The nanobody covered a mostly helical face of its target, a carrier domain-containing protein from Eubacteriales, where hydrophobic side chains lay among charged ones beside a short loop. All structures and binding effects described here were computed, and none was measured.

Target sequence: MTVSNKSIEDKLDRVFTEKFGCSADKVEMMREHRFLSSEIGFSAANLLELFIEVEKEFGIIFSKDEILSTQFDDYTELVEGINKKLGGE

Starting nanobody: QVQLQESGGGLVQAGGSLRLSCAASGSIAGAERYGWYRQAPGKQREFVAISVEELIAYAGSVKGRFTISRDNAKNTVYLQMNSLEPEDTAVYYCNVRIETRAYWGQGTQVTVSA

In silico complex, binder last:
Amino acid sequence: MTVSNKSIEDKLDRVFTEKFGCSADKVEMMREHRFLSSEIGFSAANLLELFIEVEKEFGIIFSKDEILSTQFDDYTELVEGINKKLGGE
Amino acid sequence: QVQLQESGGGLVQAGGSLRLSCAASGSIAGAERYGWYRQAPGKQREFVAISVEELIAYAGSVKGRFTISRDNAKNTVYLQMNSLEPEDTAVYYCNVRIETRAYWGQGTQVTVSA
């Protein structure tokens, strides 16, 4: 594994701010609330868009099942999922 | 191996419409995802529209103007582009992911004149 969770979080936060127009406060809230929750307010289409931008940013691929599940509707789970994919899992 | 060929590009005036087609050499009925990307001169390739089963996402700059669809019987993916603007000028690429493999077309040029 060549990339730390901190490095992944920094890049992911930039995706939220730069591609989705999220404020710094909203990105901070994402650590504590699921993306689809009323607190964050992503739609399913927004979540698909997020996966596409993450794939581009990190050079990784999500499967159909990963995209359609709630597995990565959580900031921490998404960071861990990115980490595992970068490590060849 | 699946080969993809885009068509339907060309020169159109602002406000006009084009329908892009992406013909596949094999079945796309089992595709995990299909989509369109574009690349303008001097810019990085960007996402335009992606479909994963019933779920569809569009880039913000094209929402409400572009529609992605597919016809499994014809092994073809489409992009209907309405209300075209000069900023939509780019080479458009279709992309299909089948199982674990991604396939890309060679691209079709779309040029929107003022």
């Amino acid at each position: 594994m060549t990339v730390s969770n901190k490095s992944i979080e920094d890049k992911l936060d930039r995706v939220f701010t730069e591609k989705f127009g999220c404020s710094a406060d909203k990105v901070e809230m994402m650590r504590e609330h699921r993306f689809l929750s009323s607190e964050i307010g992503f739609s399913a289409a927004n979540l698909l868009e997020l996966f596409i931008e993450v794939e581009k940013e990190f050079g990784i691929i999500f499967s159909k099942d990963e995209i359609l599940s709630t597995q990565f509707d959580d900031y921490t789970e998404l960071v861990e999922g990115i980490n595992k994919k970068l490590g060849g899992e | 191996q699946v080969q993809l060929q885009e068509s339907g590009g060309g020169l159109v005036q602002a406000g006009g419409s084009l329908r892009l087609s992406c013909a596949a050499s094999g079945s796309i009925a089992g595709a995990e995802r299909y989509g369109w990307y574009r690349q303008a001169p001097g810019k990085q390739r960007e996402f335009v529209a992606i479909s994963v089963e019933e779920l569809i996402a569009y880039a913000g700059s094209v929402k409400g103007r572009f529609t992605i669809s597919r016809d499994n019987a014809k092994n073809t993916v489409y992009l209907q582009m309405n209300s075209l603007e000069p900023e939509d000028t780019a080479v458009y690429y279709c992309n299909v992911r089948i199982e674990t493999r991604a396939y890309w077309g060679q691209g079709t040029q779309v040029t929107v004149s003022a």

Numbering runs sequentially along each chain, with no antibody scheme, and residues belong to the binder unless marked as the target's. At the start, F47, I50, V52, L55 and A57 covered target A44, L48, E49, I52, I67 and L68. E32 and E53 met target K64, and R97 rested on target I61. R33 formed a salt bridge with target E55 and a hydrogen bond to the backbone of target F62.

Design 1, with I56V, A57K and R97L, lost heavily to the start on predicted affinity. No reliable pose emerged. A57 had sat against target L48 and E49, where a long lysine may have been hard to accommodate, though the other changes could have contributed.

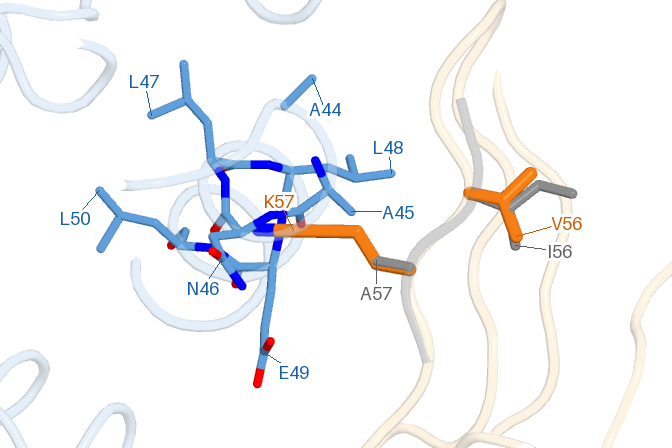
A57K and I56V overlaid on the earlier pose near target A45, L48 and E49, with old side chains gray, new ones orange and target residues blue. Dashes in these pictures mark polar contacts in a single prediction; only those that persist from model to model count as bonds in the text.

Design 2, the A31I, E32D and T100E mutant, was expected to bind more avidly than the start and became the running best. E32 had hydrogen-bonded to the backbone of target K64. The shorter aspartate formed a salt bridge with that lysine instead, a plausible source of the gain. Positions 31 and 100 made no steady contact before or after.

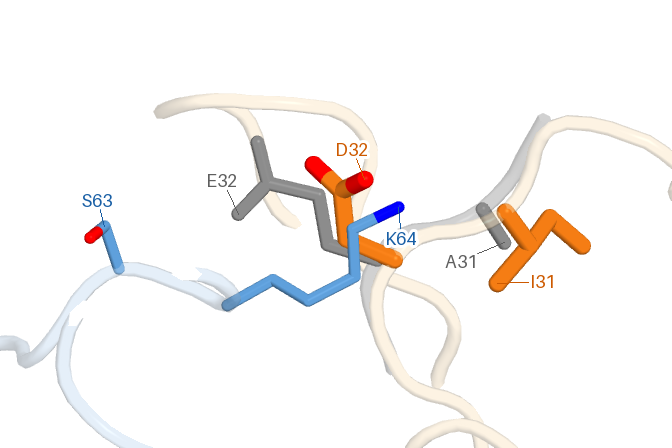
E32D and A31I with target S63 and K64.

Design 3 combined D32E, I56T and A57G, and the modelled consequence was a large loss of binding. The nanobody could not be placed with confidence. Reverting D32 may have cost the salt bridge to target K64, while glycine removed the methyl group that had met target L48 and E49.

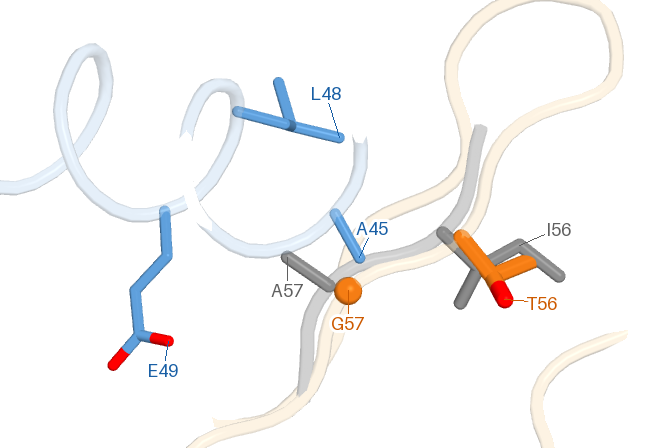
A57G and I56T overlaid on the earlier pose, with target A45, L48 and E49.

In design 4, the outcome of I28T, R97V and A102Q was a predicted gain, and all three were kept. Valine only grazed target I61, but Q102 and E100 now lay against it, and E100 also reached target S63. Removing the long arginine may have let CDR3 settle there. Elsewhere, I50 picked up target L48, binder K63 lost a salt bridge to target E49, and position 28 still had no steady contact.

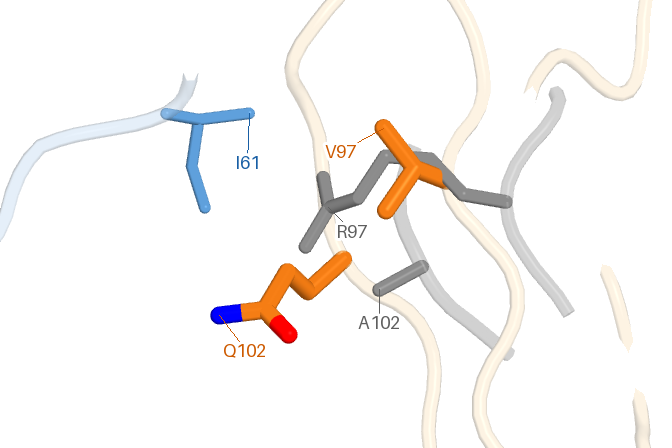
R97V and A102Q with target I61.

Design 5 changed the binder by D32R and Y58D, and severe impairment of computed binding followed, with no dependable pose. Arginine put a positive charge where aspartate had paired with target K64, and D58 put a negative one where tyrosine had brushed target E49. Either could have caused repulsion.

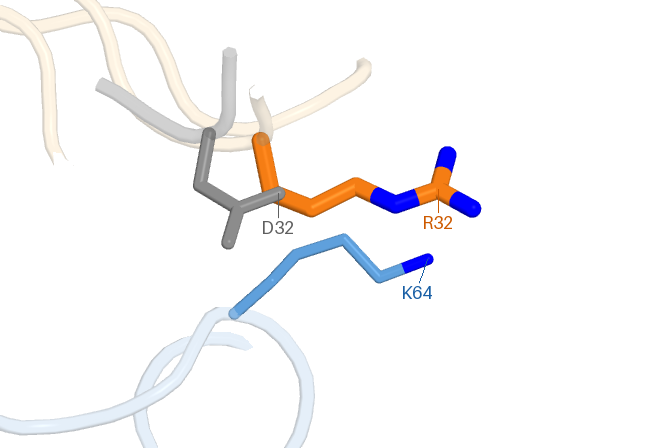
D32R with target K64.

Against the running best, design 6, with R33D, I50T and Y58L, lost heavily on predicted affinity. Its placement was uncertain. Aspartate at 33 would have faced target E55 with a like charge in place of a salt bridge, and threonine offered less hydrophobic surface for target L48 and I52.

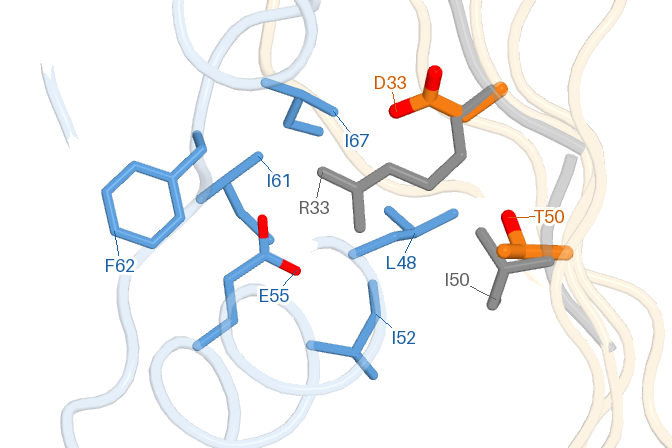
R33D and I50T overlaid on the earlier pose, with target L48, I52, E55 and F62.

Design 7, the R33Y, I50L and I56M mutant, was expected to bind far less avidly than the running best. No convincing complex formed in the model. Positions 50 and 56 stayed hydrophobic, whereas tyrosine could not supply arginine's charge to target E55, which made R33Y a likely but unproven cause.

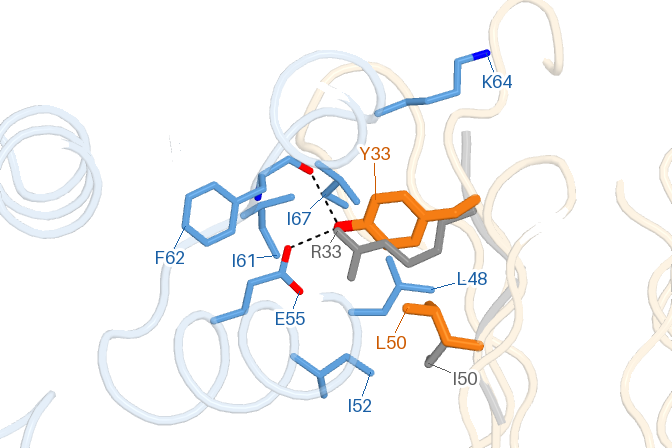
R33Y and I50L with target L48, I52, E55 and F62.

Design 8 paired V52I with A57K, and the modelled consequence was a large loss of binding. K57 formed a salt bridge with target E49, but F47 lost that residue, I50 lost target L48 and L55 lost target A44. Position 52 gave up target L68, which L55 now met. The larger side chains apparently shifted the packing at a cost the new bridge did not repay.

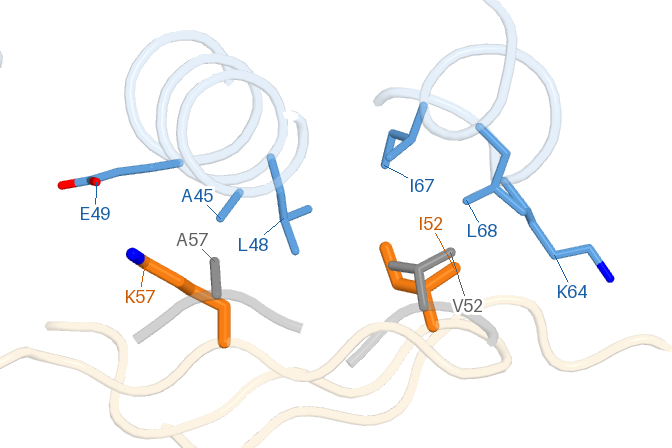
V52I and A57K with target L48, E49, K64, I67 and L68.

In design 9, the outcome of D32E, R33I and V97I was a steep predicted loss, without a trustworthy pose. Isoleucine at 33 could reproduce neither the salt bridge to target E55 nor a side-chain hydrogen bond to target F62, although its effect was not separated from the others.

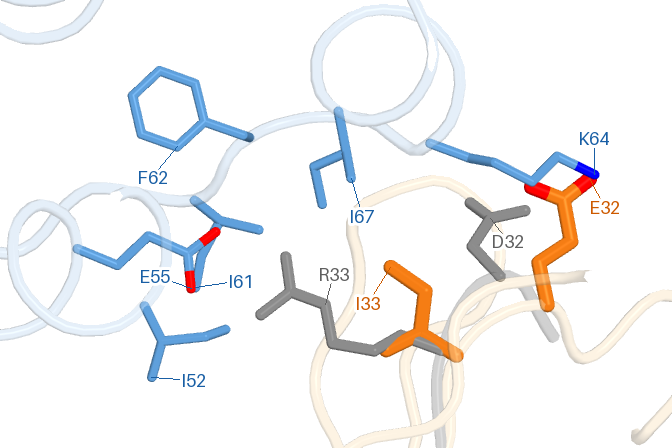
R33I and D32E overlaid on the earlier pose, with target E55, F62 and K64.

Design 10 changed the binder by V52D, I56L and A57L, and computed binding was badly impaired. The pose was unresolved. V52 had lain against target K64, I67 and L68, a largely greasy site that probably suited a carboxylate poorly. Leucine at 57 may also have crowded target A45 and L48.

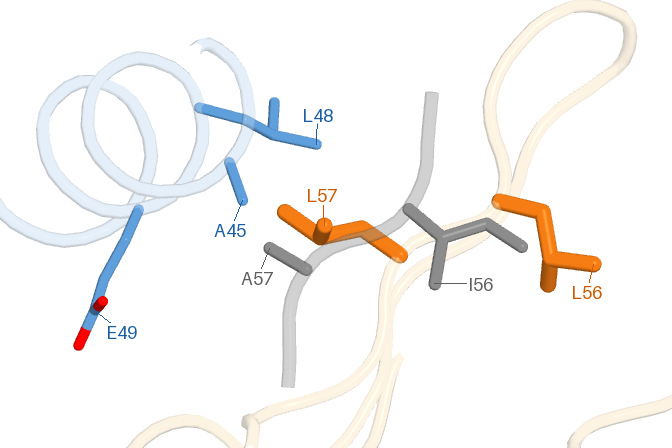
A57L and I56L with target A45, L48 and E49.

Against the running best, design 11, with D32W and E53Q, won on predicted affinity and took its place. The salt bridges from these positions to target K64 disappeared, as did the hydrogen bond from R33 to target F62. Tryptophan instead spread across target S63, K64 and I67, while Q53 stayed on target L68. V52 traded target K64 and I67 for target L48, and F47 gained target E53. Broader packing seemed to outweigh the lost charge pairs, though neither change was tested alone.

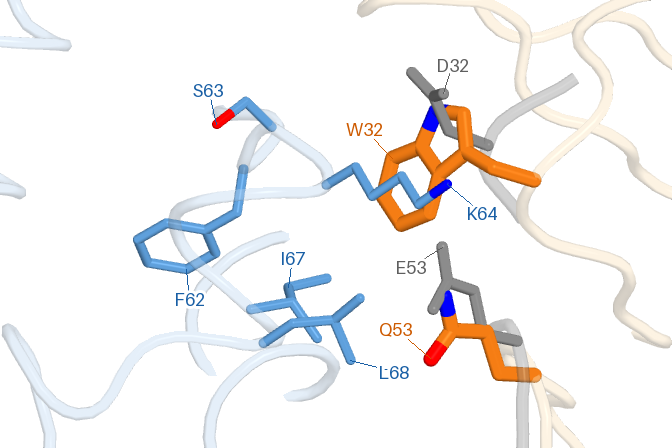
D32W and E53Q with target S63, K64, I67 and L68.

Design 12, the L55N, Y58G and Q102K mutant, was expected to bind far less avidly than the running best. Leucine had covered target A44 and L48, whereas asparagine only skimmed the latter, and F47 lost target E49 and E53. A new salt bridge from K102 to target E55 apparently could not offset the thinner packing.

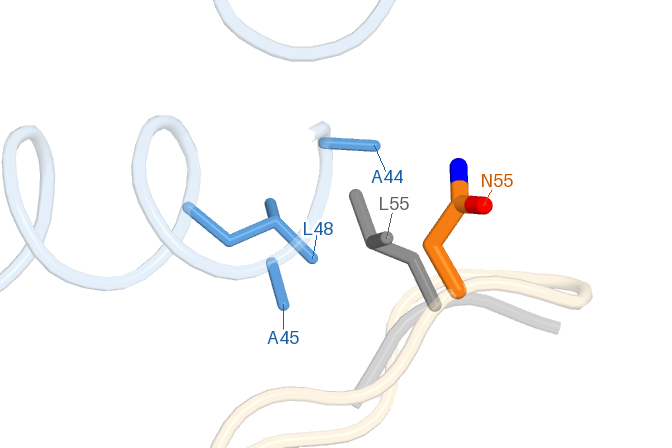
L55N with target A44, A45 and L48.

Design 13 combined V52M, I56Q and Q102D, and the modelled consequence was a loss of binding. Methionine added target I67, Q56 remained marginal and D102 stayed on target I61. However, I50 lost target L48 and V97 lost target I61, so the added reach may have come at the expense of other packing.

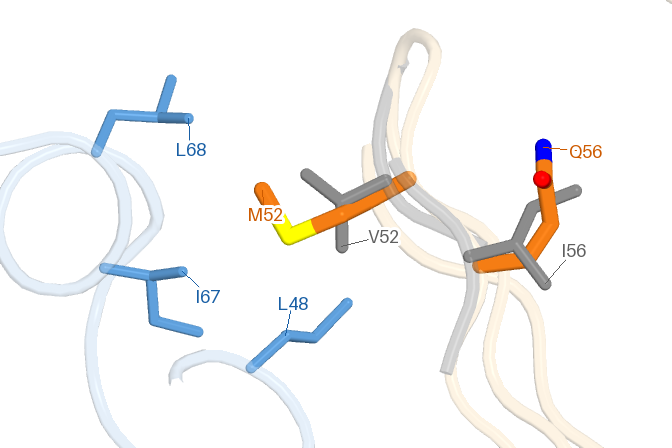
V52M and I56Q with target L48, I67 and L68.

In design 14, the outcome of I50L, L55E and I56V was a predicted loss. L50 still met target L48 and I52, but glutamate at 55 made only faint contact with target A44 and L48, and V52 left target L48 and L68. A charge was probably a poor match for that nonpolar patch.

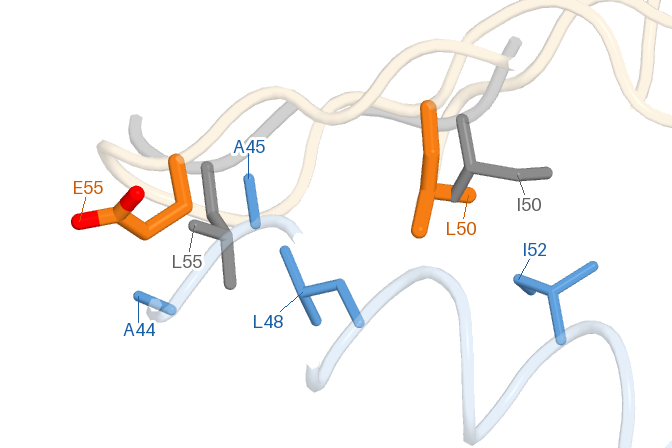
I50L and L55E with target A44, A45, L48 and I52.

Design 15 changed the binder by W32E, V52Y and Q102A, and severe impairment of computed binding followed. No pose could be trusted. The changes removed the indole lying across target S63, K64 and I67, shortened the side chain on target I61, and possibly overfilled the space by target L48 and L68.

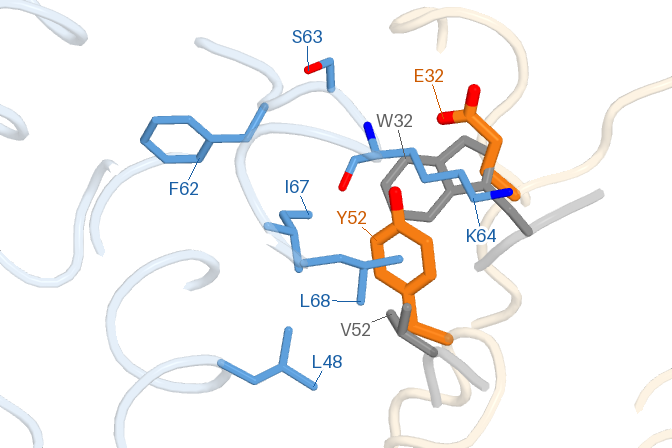
V52Y and W32E with target L48, S63, K64, I67 and L68.

Against the running best, design 16, with V52G, Y58L and V97D, lost heavily on predicted affinity and found no settled pose. Glycine left no side chain for target L48 and L68, and aspartate put a charge where valine had met hydrophobic target I61. Both were plausible causes.

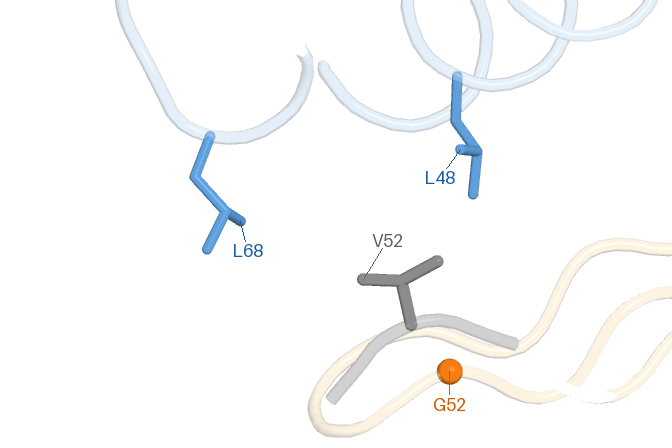
V52G with target L48 and L68.

Design 11 was the best overall, with a confidently modelled interface and far better predicted binding than the start. It carried I28T, A31I, E32W (by way of aspartate), E53Q, R97V, T100E and A102Q.

Final nanobody: QVQLQESGGGLVQAGGSLRLSCAASGSTAGIWRYGWYRQAPGKQREFVAISVQELIAYAGSVKGRFTISRDNAKNTVYLQMNSLEPEDTAVYYCNVVIEERQYWGQGTQVTVSA

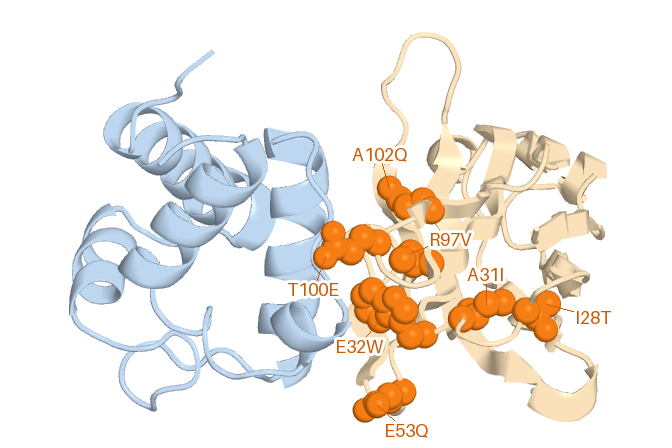
The final complex, with the target pale blue, the binder pale orange and side chains that differ from the start as orange spheres.

The predictions favored close hydrophobic coverage of the target's helices: aromatic F47 on target E49, I52 and E53, medium aliphatic I50, V52 and L55 around target L48, and a small alanine at 57. They favored tryptophan at 32 across target S63, K64 and I67, together with neutral Q53 on target L68, and V97 with Q102 on target I61. R33 paired with target E55, and binder K63 again paired with target E49 in the final model. E100 touched target S63 but sat near target E66, a possible source of repulsion.

Because the changes came in groups, the cautions for single positions remained inferences. The predictions disfavored designs that replaced R33, resized V52 or A57, or put polar or charged side chains at 50, 52 or 55, as well as those with arginine at 32 or aspartate at 97. They also disfavored gaining a salt bridge at the cost of the surrounding packing.